Design review of an antibody Fv against a DUF6894 family protein

The target was a DUF6894 family protein from Methylobacterium sp. J-030.

Target sequence: MMPRYFIDTFDSIVAIDDVGHELQDEAAVREVGGTTLADMLGAGQKARPAAQYRAAVRDEAGKSILTASVLIVID

Starting Fv, numbered sequentially along the heavy (H:) and light (L:) chains: VH: QVQLVESGGGLVKPGGSLRLSCVSSGFTFNYPYMSWVRQAPGGGLEWVANIINYNNKIYYVDSVKGRFTSSRDNTKNSLFLQLNSLRAEDTGIYYCTRAAGGEYNWGQGTLVTVSS VL: DVVLTQSPLSLPVILGQPASISCRSSQSLLYMDGVLVLNWFQQRPGQSPRRLIYKGSNRDSGVPERFSGSGSGTDFTLEISRVEAEDVGIYYCMQTLRSPYTFGQGTKVEIK

The two are predicted to dock like this:
Amino acid sequence: MMPRYFIDTFDSIVAIDDVGHELQDEAAVREVGGTTLADMLGAGQKARPAAQYRAAVRDEAGKSILTASVLIVID
Amino acid sequence: QVQLVESGGGLVKPGGSLRLSCVSSGFTFNYPYMSWVRQAPGGGLEWVANIINYNNKIYYVDSVKGRFTSSRDNTKNSLFLQLNSLRAEDTGIYYCTRAAGGEYNWGQGTLVTVSS
Amino acid sequence: DVVLTQSPLSLPVILGQPASISCRSSQSLLYMDGVLVLNWFQQRPGQSPRRLIYKGSNRDSGVPERFSGSGSGTDFTLEISRVEAEDVGIYYCMQTLRSPYTFGQGTKVEIK
Repeated sequence: MMPRYFIDTFDSIVAIDDVGHELQDEAAVREVGGTTLADMLGAGQKARPAAQYRAAVRDEAGKSILTASVLIVID
Repeated sequence: QVQLVESGGGLVKPGGSLRLSCVSSGFTFNYPYMSWVRQAPGGGLEWVANIINYNNKIYYVDSVKGRFTSSRDNTKNSLFLQLNSLRAEDTGIYYCTRAAGGEYNWGQGTLVTVSS
Repeated sequence: DVVLTQSPLSLPVILGQPASISCRSSQSLLYMDGVLVLNWFQQRPGQSPRRLIYKGSNRDSGVPERFSGSGSGTDFTLEISRVEAEDVGIYYCMQTLRSPYTFGQGTKVEIK
């Protein structure tokens, strides 16, 4: 039985994952978290003076496994 | 400007099928959060499917599970919704939506009418 | 499921006067770090919805300052400080804290 993980995304819309995704190991978890953040960044930046993006991975107990964040400030 | 254009709606009898398309332009298609939302006659909005790119996993509202299938083709900047075994209660305007880069975008919608 | 209950469902308004729409959630929409997982959308006649407010109180790009959102946990308000003719339409609140994601039933704003 593979453990289940939840990937929350924090853009201007906050999407909390309560369905989850079965992943085999911690390497898979890091890959998903990293790719999620990269995809959020690749979607482009819009006319805002500051933007913060975060992808957070939790296990079934609610324990934080990975948090990846970036802050973009445009002067 | 980001634009989402739905197509493929039409009139169909109960039990029939339709394939909806959503073509994205003016932006990259690979953001992890896109959705299908439908609007019933009378105005009610219902989330139908959530498409999360990072695992190609698609989450459906219970009323359409087993009947609707969504897919994406990043090379064509397209999201698809296959509607099978249609029922009268599936009648409505189907929108695709995208949350990316601080924006939340809706297409113009495509009308699906399921009637005898 | 998280139920979002809007009131009033029909809101006749007078041009130039304030208007207020309520959205009550069956579950708290307050998440970690004080984030309110609640959005407001406007649908003008014959148009697709557009977002007005995200995270409970942040105006989306291009949204006039006469629109403001506020709220705490389960109770949220959209205010229009001075109603204009183009504000006619249906307003919806929406949450993305729990699957399935849900909308309020809508508030129809009409000029009296």

All structures and outcomes here were computed, not measured in an assay.

1. With H:Y54R, L:T96V and L:Y101P, the Fv seemed in prediction to bind less strongly than the starting design. H:Tyr54 in CDR-H2 had packed against target Ile7 (unprefixed residues are the target's). In CDR-L3, L:Thr96 had packed against Ile13 and hydrogen-bonded to the backbone of Val14 and Ile16, while L:Tyr101 had grazed Ala15 and Ile16. Valine lacks threonine's hydroxyl and proline restricts a loop, but the candidate could not be placed reliably, leaving the cause open.

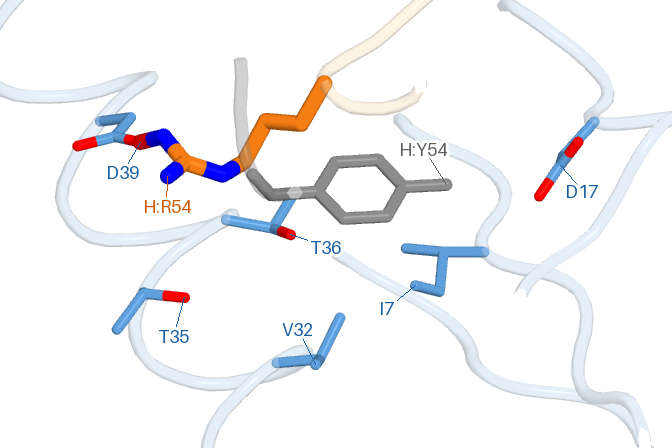
H:Y54R near Ile7, Thr35 and Asp39, with the old side chain gray, the new one orange and target residues blue. In every panel, a dashed line is a polar contact in that particular model; the description keeps to bonds found in a majority of the models.

2. The candidate carrying H:T28S, H:Y33F and L:Y31R behaved as a compromised binder in the model. In CDR-H1, H:Thr28 had brushed Gly42 and Ala43, and H:Tyr33 had rested on Ala15. L:Tyr31 in CDR-L1 had hydrogen-bonded to Asp8 and Arg58 and packed against Phe10 and Ile16. No dependable pose emerged, though trading that ring for a positive charge beside Arg58 was a plausible liability.

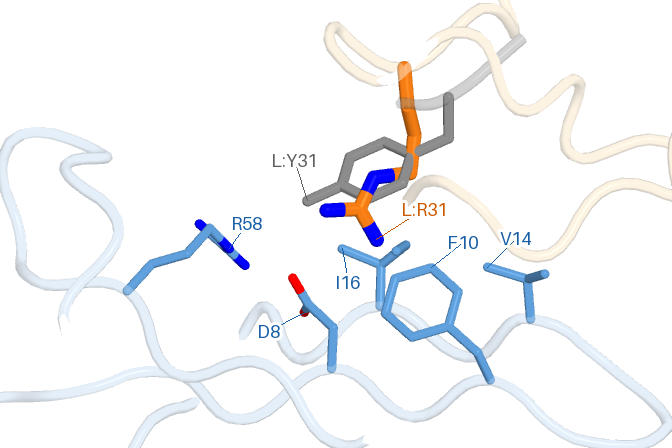
L:Y31R with Asp8, Phe10, Ile16 and Arg58.

3. Following H:P32L, H:Y54R and L:Y31W, the target was predicted to be bound better than by the starting design. H:Arg54 left Ile7 for a target helix, packing against Thr35 and forming a salt bridge with Asp39, which tyrosine could not do. L:Trp31 gave up the tyrosine's hydrogen bonds but packed against Arg58 as well as Phe10 and Ile16. H:Leu32 only skimmed the helix, much as the proline had. Nearby, H:Tyr33 gained packing on Thr9, while H:Tyr31 lost Met40 and Ala43. Charge pairing and the broader ring may both have helped, and all three mutations were carried forward.

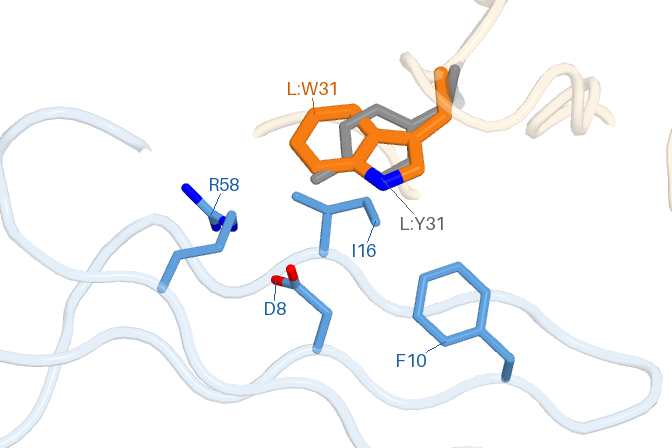
L:Y31W with Asp8, Phe10, Ile16 and Arg58.

4. Together, H:I52N, H:G101P and L:W31F appeared to compromise predicted binding severely. H:Ile52 had made no lasting contact, but H:Gly101 in CDR-H3 had hydrogen-bonded to Asp11 through its backbone, and proline has no amide hydrogen to donate. Phenylalanine also shrank the ring that had covered Phe10, Ile16 and Arg58. Without a trustworthy pose, these remained possible causes only.

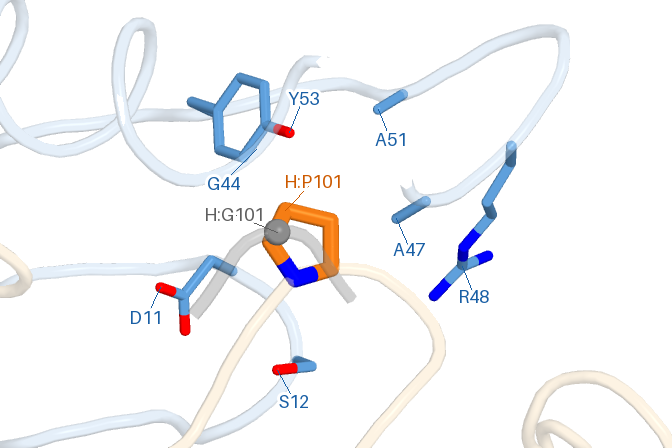
H:G101P with Asp11, Ser12, Gly44 and Tyr53.

5. On its own, L:W31F seemed in prediction to bind less strongly than the best design so far. Phenylalanine kept Phe10 and Ile16 but no longer packed against Arg58, and L:Leu97 lost its contact with Ile16. This isolated change suggested that tryptophan's larger ring mattered because it spanned both the hydrophobic patch and the arginine.

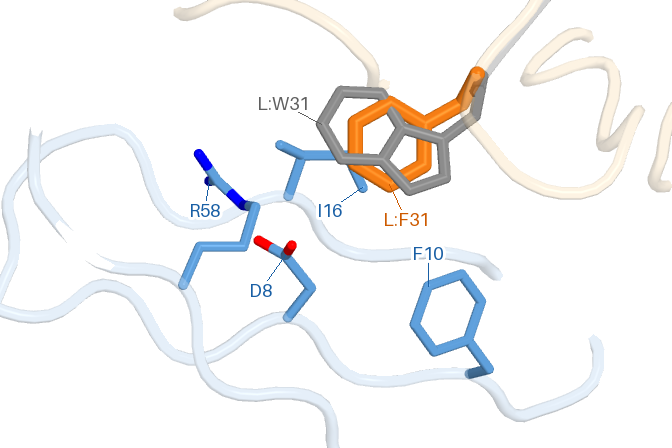
L:W31F with Asp8, Phe10, Ile16 and Arg58.

6. The H:N30L, H:R54T and H:K57S candidate was modelled as a poorer binder. H:Leu30 lost the asparagine's hydrogen bond to the Asp39 backbone, and H:Thr54 lost the salt bridge to Asp39, merely brushing Thr35. H:Ser57 removed a like-charge pairing with Arg4 but also gave up Val19 packing and a hydrogen bond to the Gly20 backbone. L:Tyr101 gained a bond to the Ile16 backbone, which apparently could not offset the loosened hold on the helix and loop.

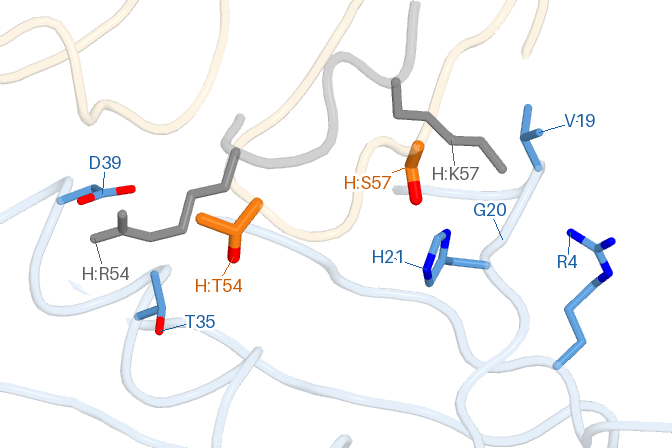
H:K57S and H:R54T with Arg4, Val19, Gly20, Thr35 and Asp39.

7. After H:G101P and L:W31F, the target was expected to be bound far worse than by the best design so far. No reliable pose showed what became of the bond to Asp11 or the packing around Phe10. Since L:W31F alone had cost less, the proline probably added substantial damage.

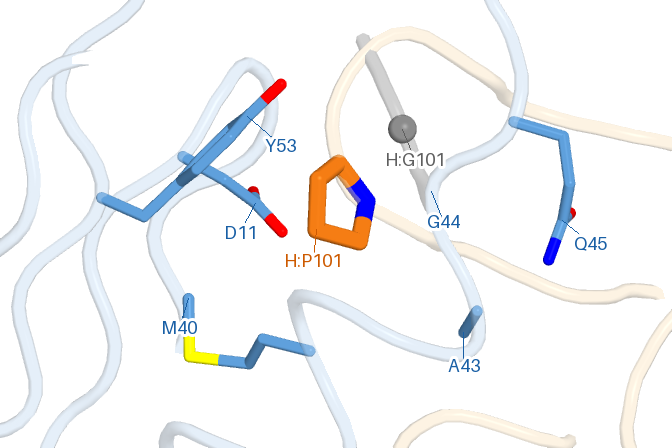
H:G101P with Asp11, Met40, Ala43 and Tyr53.

8. The single mutation L:P100L appeared to boost predicted binding. Neither proline nor leucine at this CDR-L3 position touched the target consistently, and the only other change was that L:Leu97 lost its packing on Ile16. The contacts did not explain the gain, although removing a proline might have let the loop settle differently. The mutation was kept.

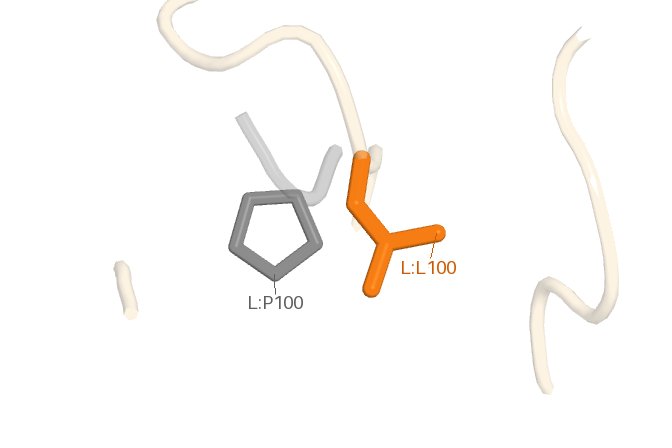
L:P100L, with no target residue close enough to be drawn.

9. With H:Y31F, H:R98Q and L:Y54L, binding was predicted to be weaker than for the best design so far. H:Phe31 lost the tyrosine's packing on Asp39 and Met40, and H:Gln98 in CDR-H3 lost the arginine's hydrogen bond to the Ala43 backbone. In the framework, L:Leu54 only grazed Ser12, where the tyrosine had packed. H:Gly101 switched its bond from Asp11 to Ser12, H:Gly102 let go of Asp11, and L:Arg51 let go of Ser12. Despite some new packing elsewhere, this disturbed polar network was a likely cause.

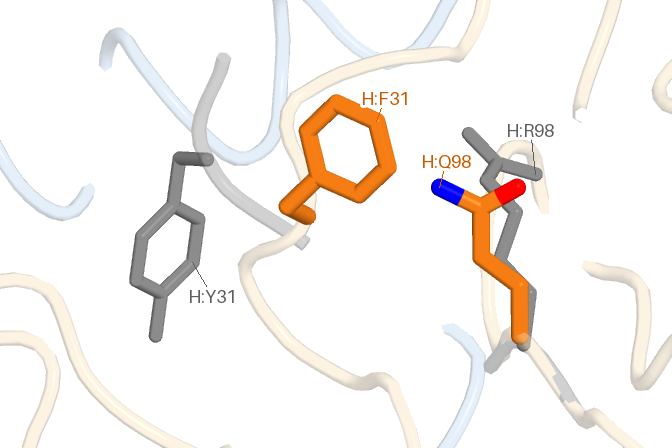
H:Y31F and H:R98Q, with the old binder laid onto the new pose and no target residue close enough to be drawn.

10. H:G101P with L:W31F, now alongside L:Leu100, gave a severely compromised binder in the model. H:Pro101 packed against Met40, Ala43 and Tyr53 but made no hydrogen bond to Asp11. L:Phe31 exchanged Arg58 for Asp8, and H:Arg54 shifted from Thr35 to Thr36. The proline's new nonpolar contacts seemed a poor substitute for glycine's backbone bond.

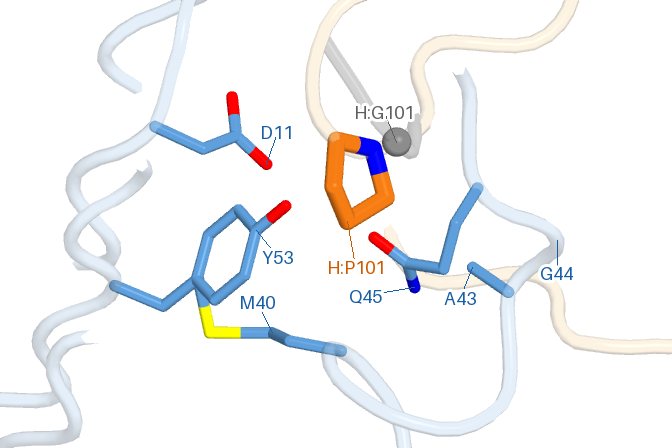
H:G101P with Asp11, Met40, Ala43 and Tyr53.

11. Following H:Y33I and H:G101P, the target was predicted to be bound worse than by the best design so far. H:Ile33 only brushed Ile13 and Ala15, whereas the tyrosine had packed against Thr9 and Ala15 and hydrogen-bonded to Thr9. H:Tyr31 took over the Thr9 contacts. H:Pro101 packed widely, even against Asp11, but again lacked the hydrogen bond. H:Arg54 lost its Asp39 salt bridge and H:Arg98 its Ala43 bond, suggesting that the disturbance spread beyond the mutated sites.

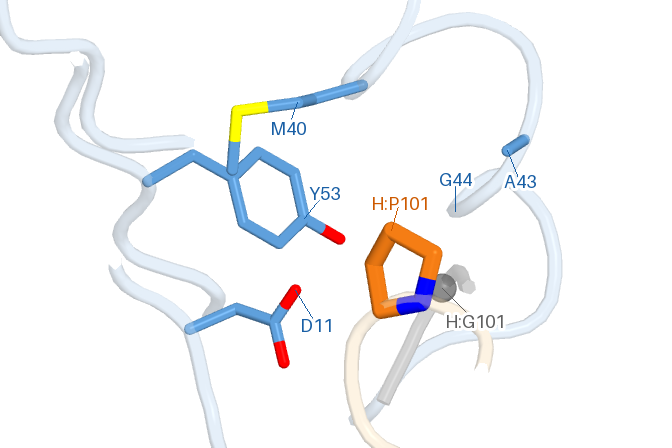
H:G101P with Asp11, Met40, Ala43, Gly44 and Tyr53.

12. The combination of H:Y33I, H:M34S and L:Y101F appeared neutral for predicted binding. H:Ile33 gave up Thr9 and Ala15 to pack against Ile13, as did L:Phe101, whose predecessor had just grazed Ala15. Neither residue at H:34 made a steady contact. L:Met32 gained Arg58, while H:Glu103 lost packing on Lys46. Hydrophobic contact around Ile13 may have balanced the losses, which pointed toward the proline as the larger problem in candidate 11. These mutations were not kept.

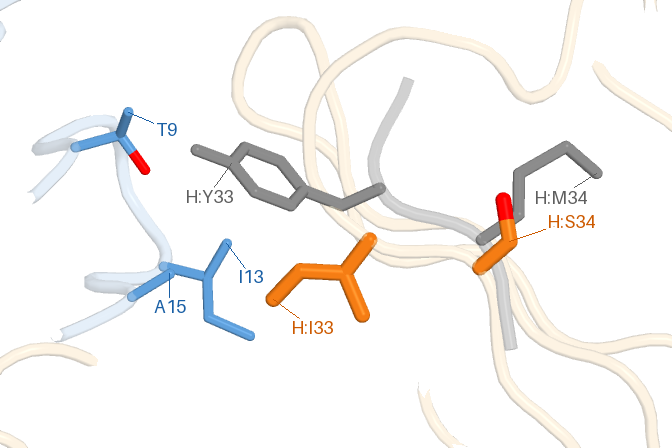
H:Y33I and H:M34S with Thr9, Ile13 and Ala15.

13. The H:N30S and L:W31F candidate seemed in prediction to bind less strongly than the best design so far. H:Ser30 grazed Asp39, as the asparagine had in that design, and H:Lys57 gained packing on Val19. L:Phe31 touched Asp8, Phe10 and Ile16 but again missed Arg58, making the smaller ring the likelier cause.

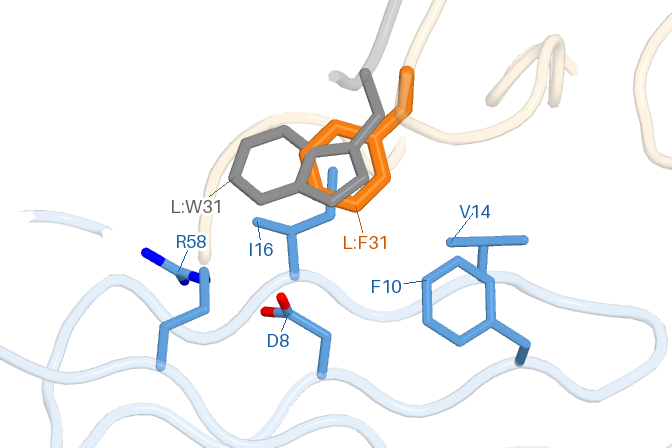
L:W31F with Asp8, Phe10, Ile16 and Arg58.

14. H:F29M, H:Y59R and L:D33Y yielded a binder modelled as equivalent to the best design so far. H:29 stayed out of steady contact. H:Arg59 in CDR-H2 traded Val19 packing for a salt bridge and a hydrogen bond with Asp18. L:Tyr33 made the opposite trade, losing the aspartate's salt bridge to target Arg54 but packing against Phe10, Arg54 and Ala56 and hydrogen-bonding to Thr67. L:Ser99 lost its backbone bond to Asp18, while L:Trp31, L:Met32 and L:Tyr54 gained contacts. The exchanges may have cancelled out, and none was kept.

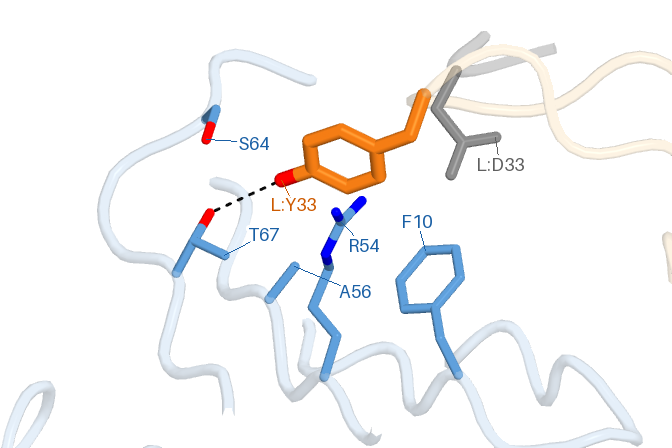
L:D33Y with Phe10, Arg54, Ala56 and Thr67.

15. Following L:G34D and L:S99A, the target was expected to be bound better than by the best design so far. Where glycine had made no steady contact, L:Asp34 in CDR-L1 took over the salt bridge to target Arg54 from L:Asp33. L:Ala99 lost the serine's hydrogen bonds to Asp18, but H:Tyr59 gained one there. H:Asn55 and H:Lys57 picked up Val19, and H:Tyr33 lost packing on Thr9. A better-placed carboxylate or a closer CDR-H2 could have explained the gain. Neither mutation was tested alone, and both were carried forward.

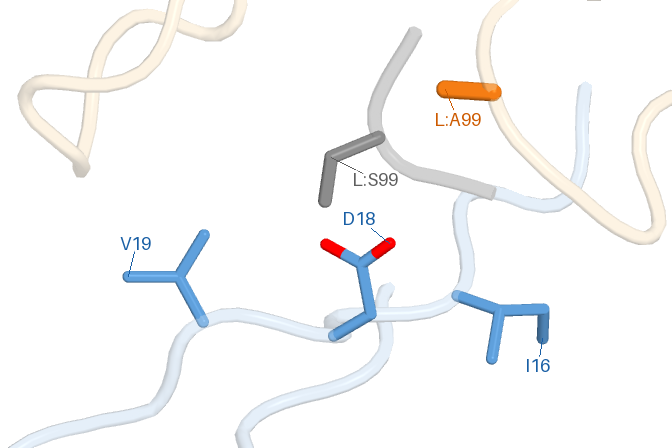
L:S99A with Ile16, Asp18 and Val19.

16. Together, H:E103D, L:V35I and L:N39K appeared to compromise predicted binding severely. H:Glu103 in CDR-H3 had formed a salt bridge with Lys46. In CDR-L1, L:Val35 had packed against Phe10 and Val14, and L:Asn39 had lightly touched Ser12 and Ile13. A shorter acid might have fallen short of the lysine, and the larger residues might have crowded the target loop, but the pose was too uncertain to tell.

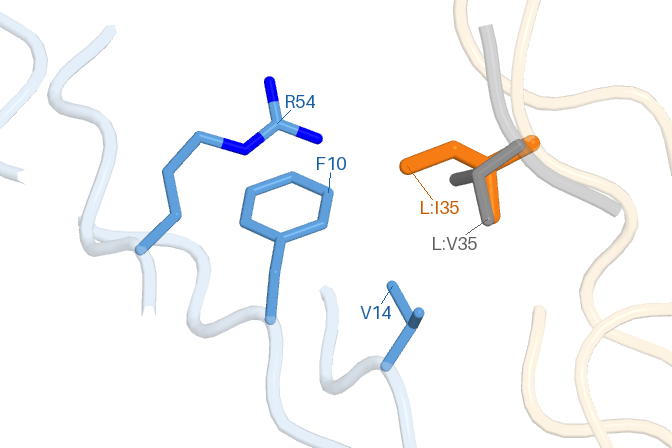
L:V35I with Phe10, Val14 and Arg54, the candidate laid onto the earlier design's pose.

17. With H:K57T, H:E103S and L:W31F, the Fv was predicted to bind less strongly than the best design so far. H:Thr57 preserved the lysine's Val19 contact, although H:Asn55 lost its own. H:Ser103, short and uncharged, lost the Lys46 salt bridge and only brushed Ser12. L:Phe31 again exchanged Arg58 for Asp8. Because that mutation was unfavorable alone, the cost of losing the salt bridge remained unclear.

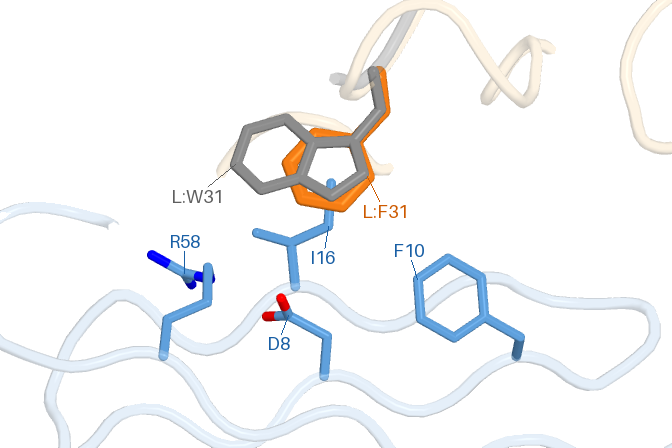
L:W31F with Asp8, Phe10, Ile16 and Arg58.

18. The H:Y31F, H:G101W and H:Y104L candidate behaved as a far poorer binder in the model. H:Phe31 lost the tyrosine's faint contacts with Asp39 and Ala43. H:Trp101 packed against Leu41 and Gln45, with its backbone bonding to Tyr53 instead of Asp11. H:Leu104 lost the tyrosine's packing on Ile13, as did L:Thr96, and L:Lys55 stopped packing on Ser12. Despite new hydrogen bonds to Ser12, the altered CDR-H3 seemed to fit this target loop badly. Tryptophan retains an amide hydrogen, so glycine's small size or flexibility probably mattered too.

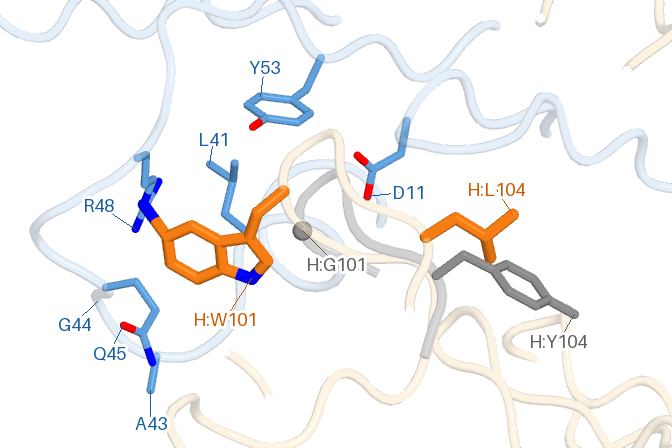
H:G101W and H:Y104L with Asp11, Leu41, Gln45 and Tyr53.

Candidate 15 was the best design overall, carrying H:P32L, H:Y54R, L:Y31W, L:G34D, L:S99A and L:P100L. It was predicted to bind far better than the starting design, with moderate confidence in the modelled interface.

Final sequences: VH: QVQLVESGGGLVKPGGSLRLSCVSSGFTFNYLYMSWVRQAPGGGLEWVANIINRNNKIYYVDSVKGRFTSSRDNTKNSLFLQLNSLRAEDTGIYYCTRAAGGEYNWGQGTLVTVSS VL: DVVLTQSPLSLPVILGQPASISCRSSQSLLWMDDVLVLNWFQQRPGQSPRRLIYKGSNRDSGVPERFSGSGSGTDFTLEISRVEAEDVGIYYCMQTLRALYTFGQGTKVEIK

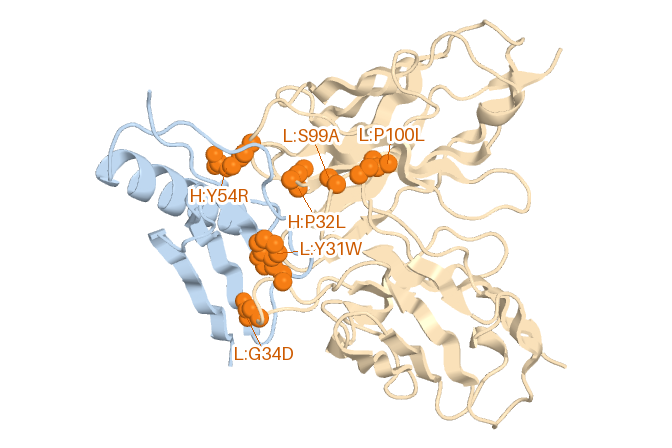
The whole final complex, with the target pale blue, the binder pale orange and side chains that differ from the start as orange spheres.

The predictions favored a close fit around the target loop from Asp11 to Val14. H:Gly101 and H:Gly102 supplied backbone hydrogen bonds, and L:Arg51, L:Tyr54 and L:Lys55 held Ser12. H:Ala99, H:Tyr104 and L:Thr96 packed against Ile13, while L:Val35 and L:Val37 covered Val14. Beside this loop, the best-supported preference was tryptophan at L:31, spanning Phe10, Ile16 and Arg58. Leucine at L:100 was also favored on its own, for reasons the contacts did not reveal.

Around that core, the favored design paired opposite charges: H:Arg54 with Asp39, H:Glu103 with Lys46, and L:Asp34 with target Arg54. H:Arg98 and H:Tyr59 added hydrogen bonds to the Ala43 backbone and Asp18. These positions were only tested in combination, so their individual worth was less certain. The predictions argued against phenylalanine at L:31 and proline at H:101, and more tentatively against bulk at H:101 or shorter side chains at H:54 and H:103.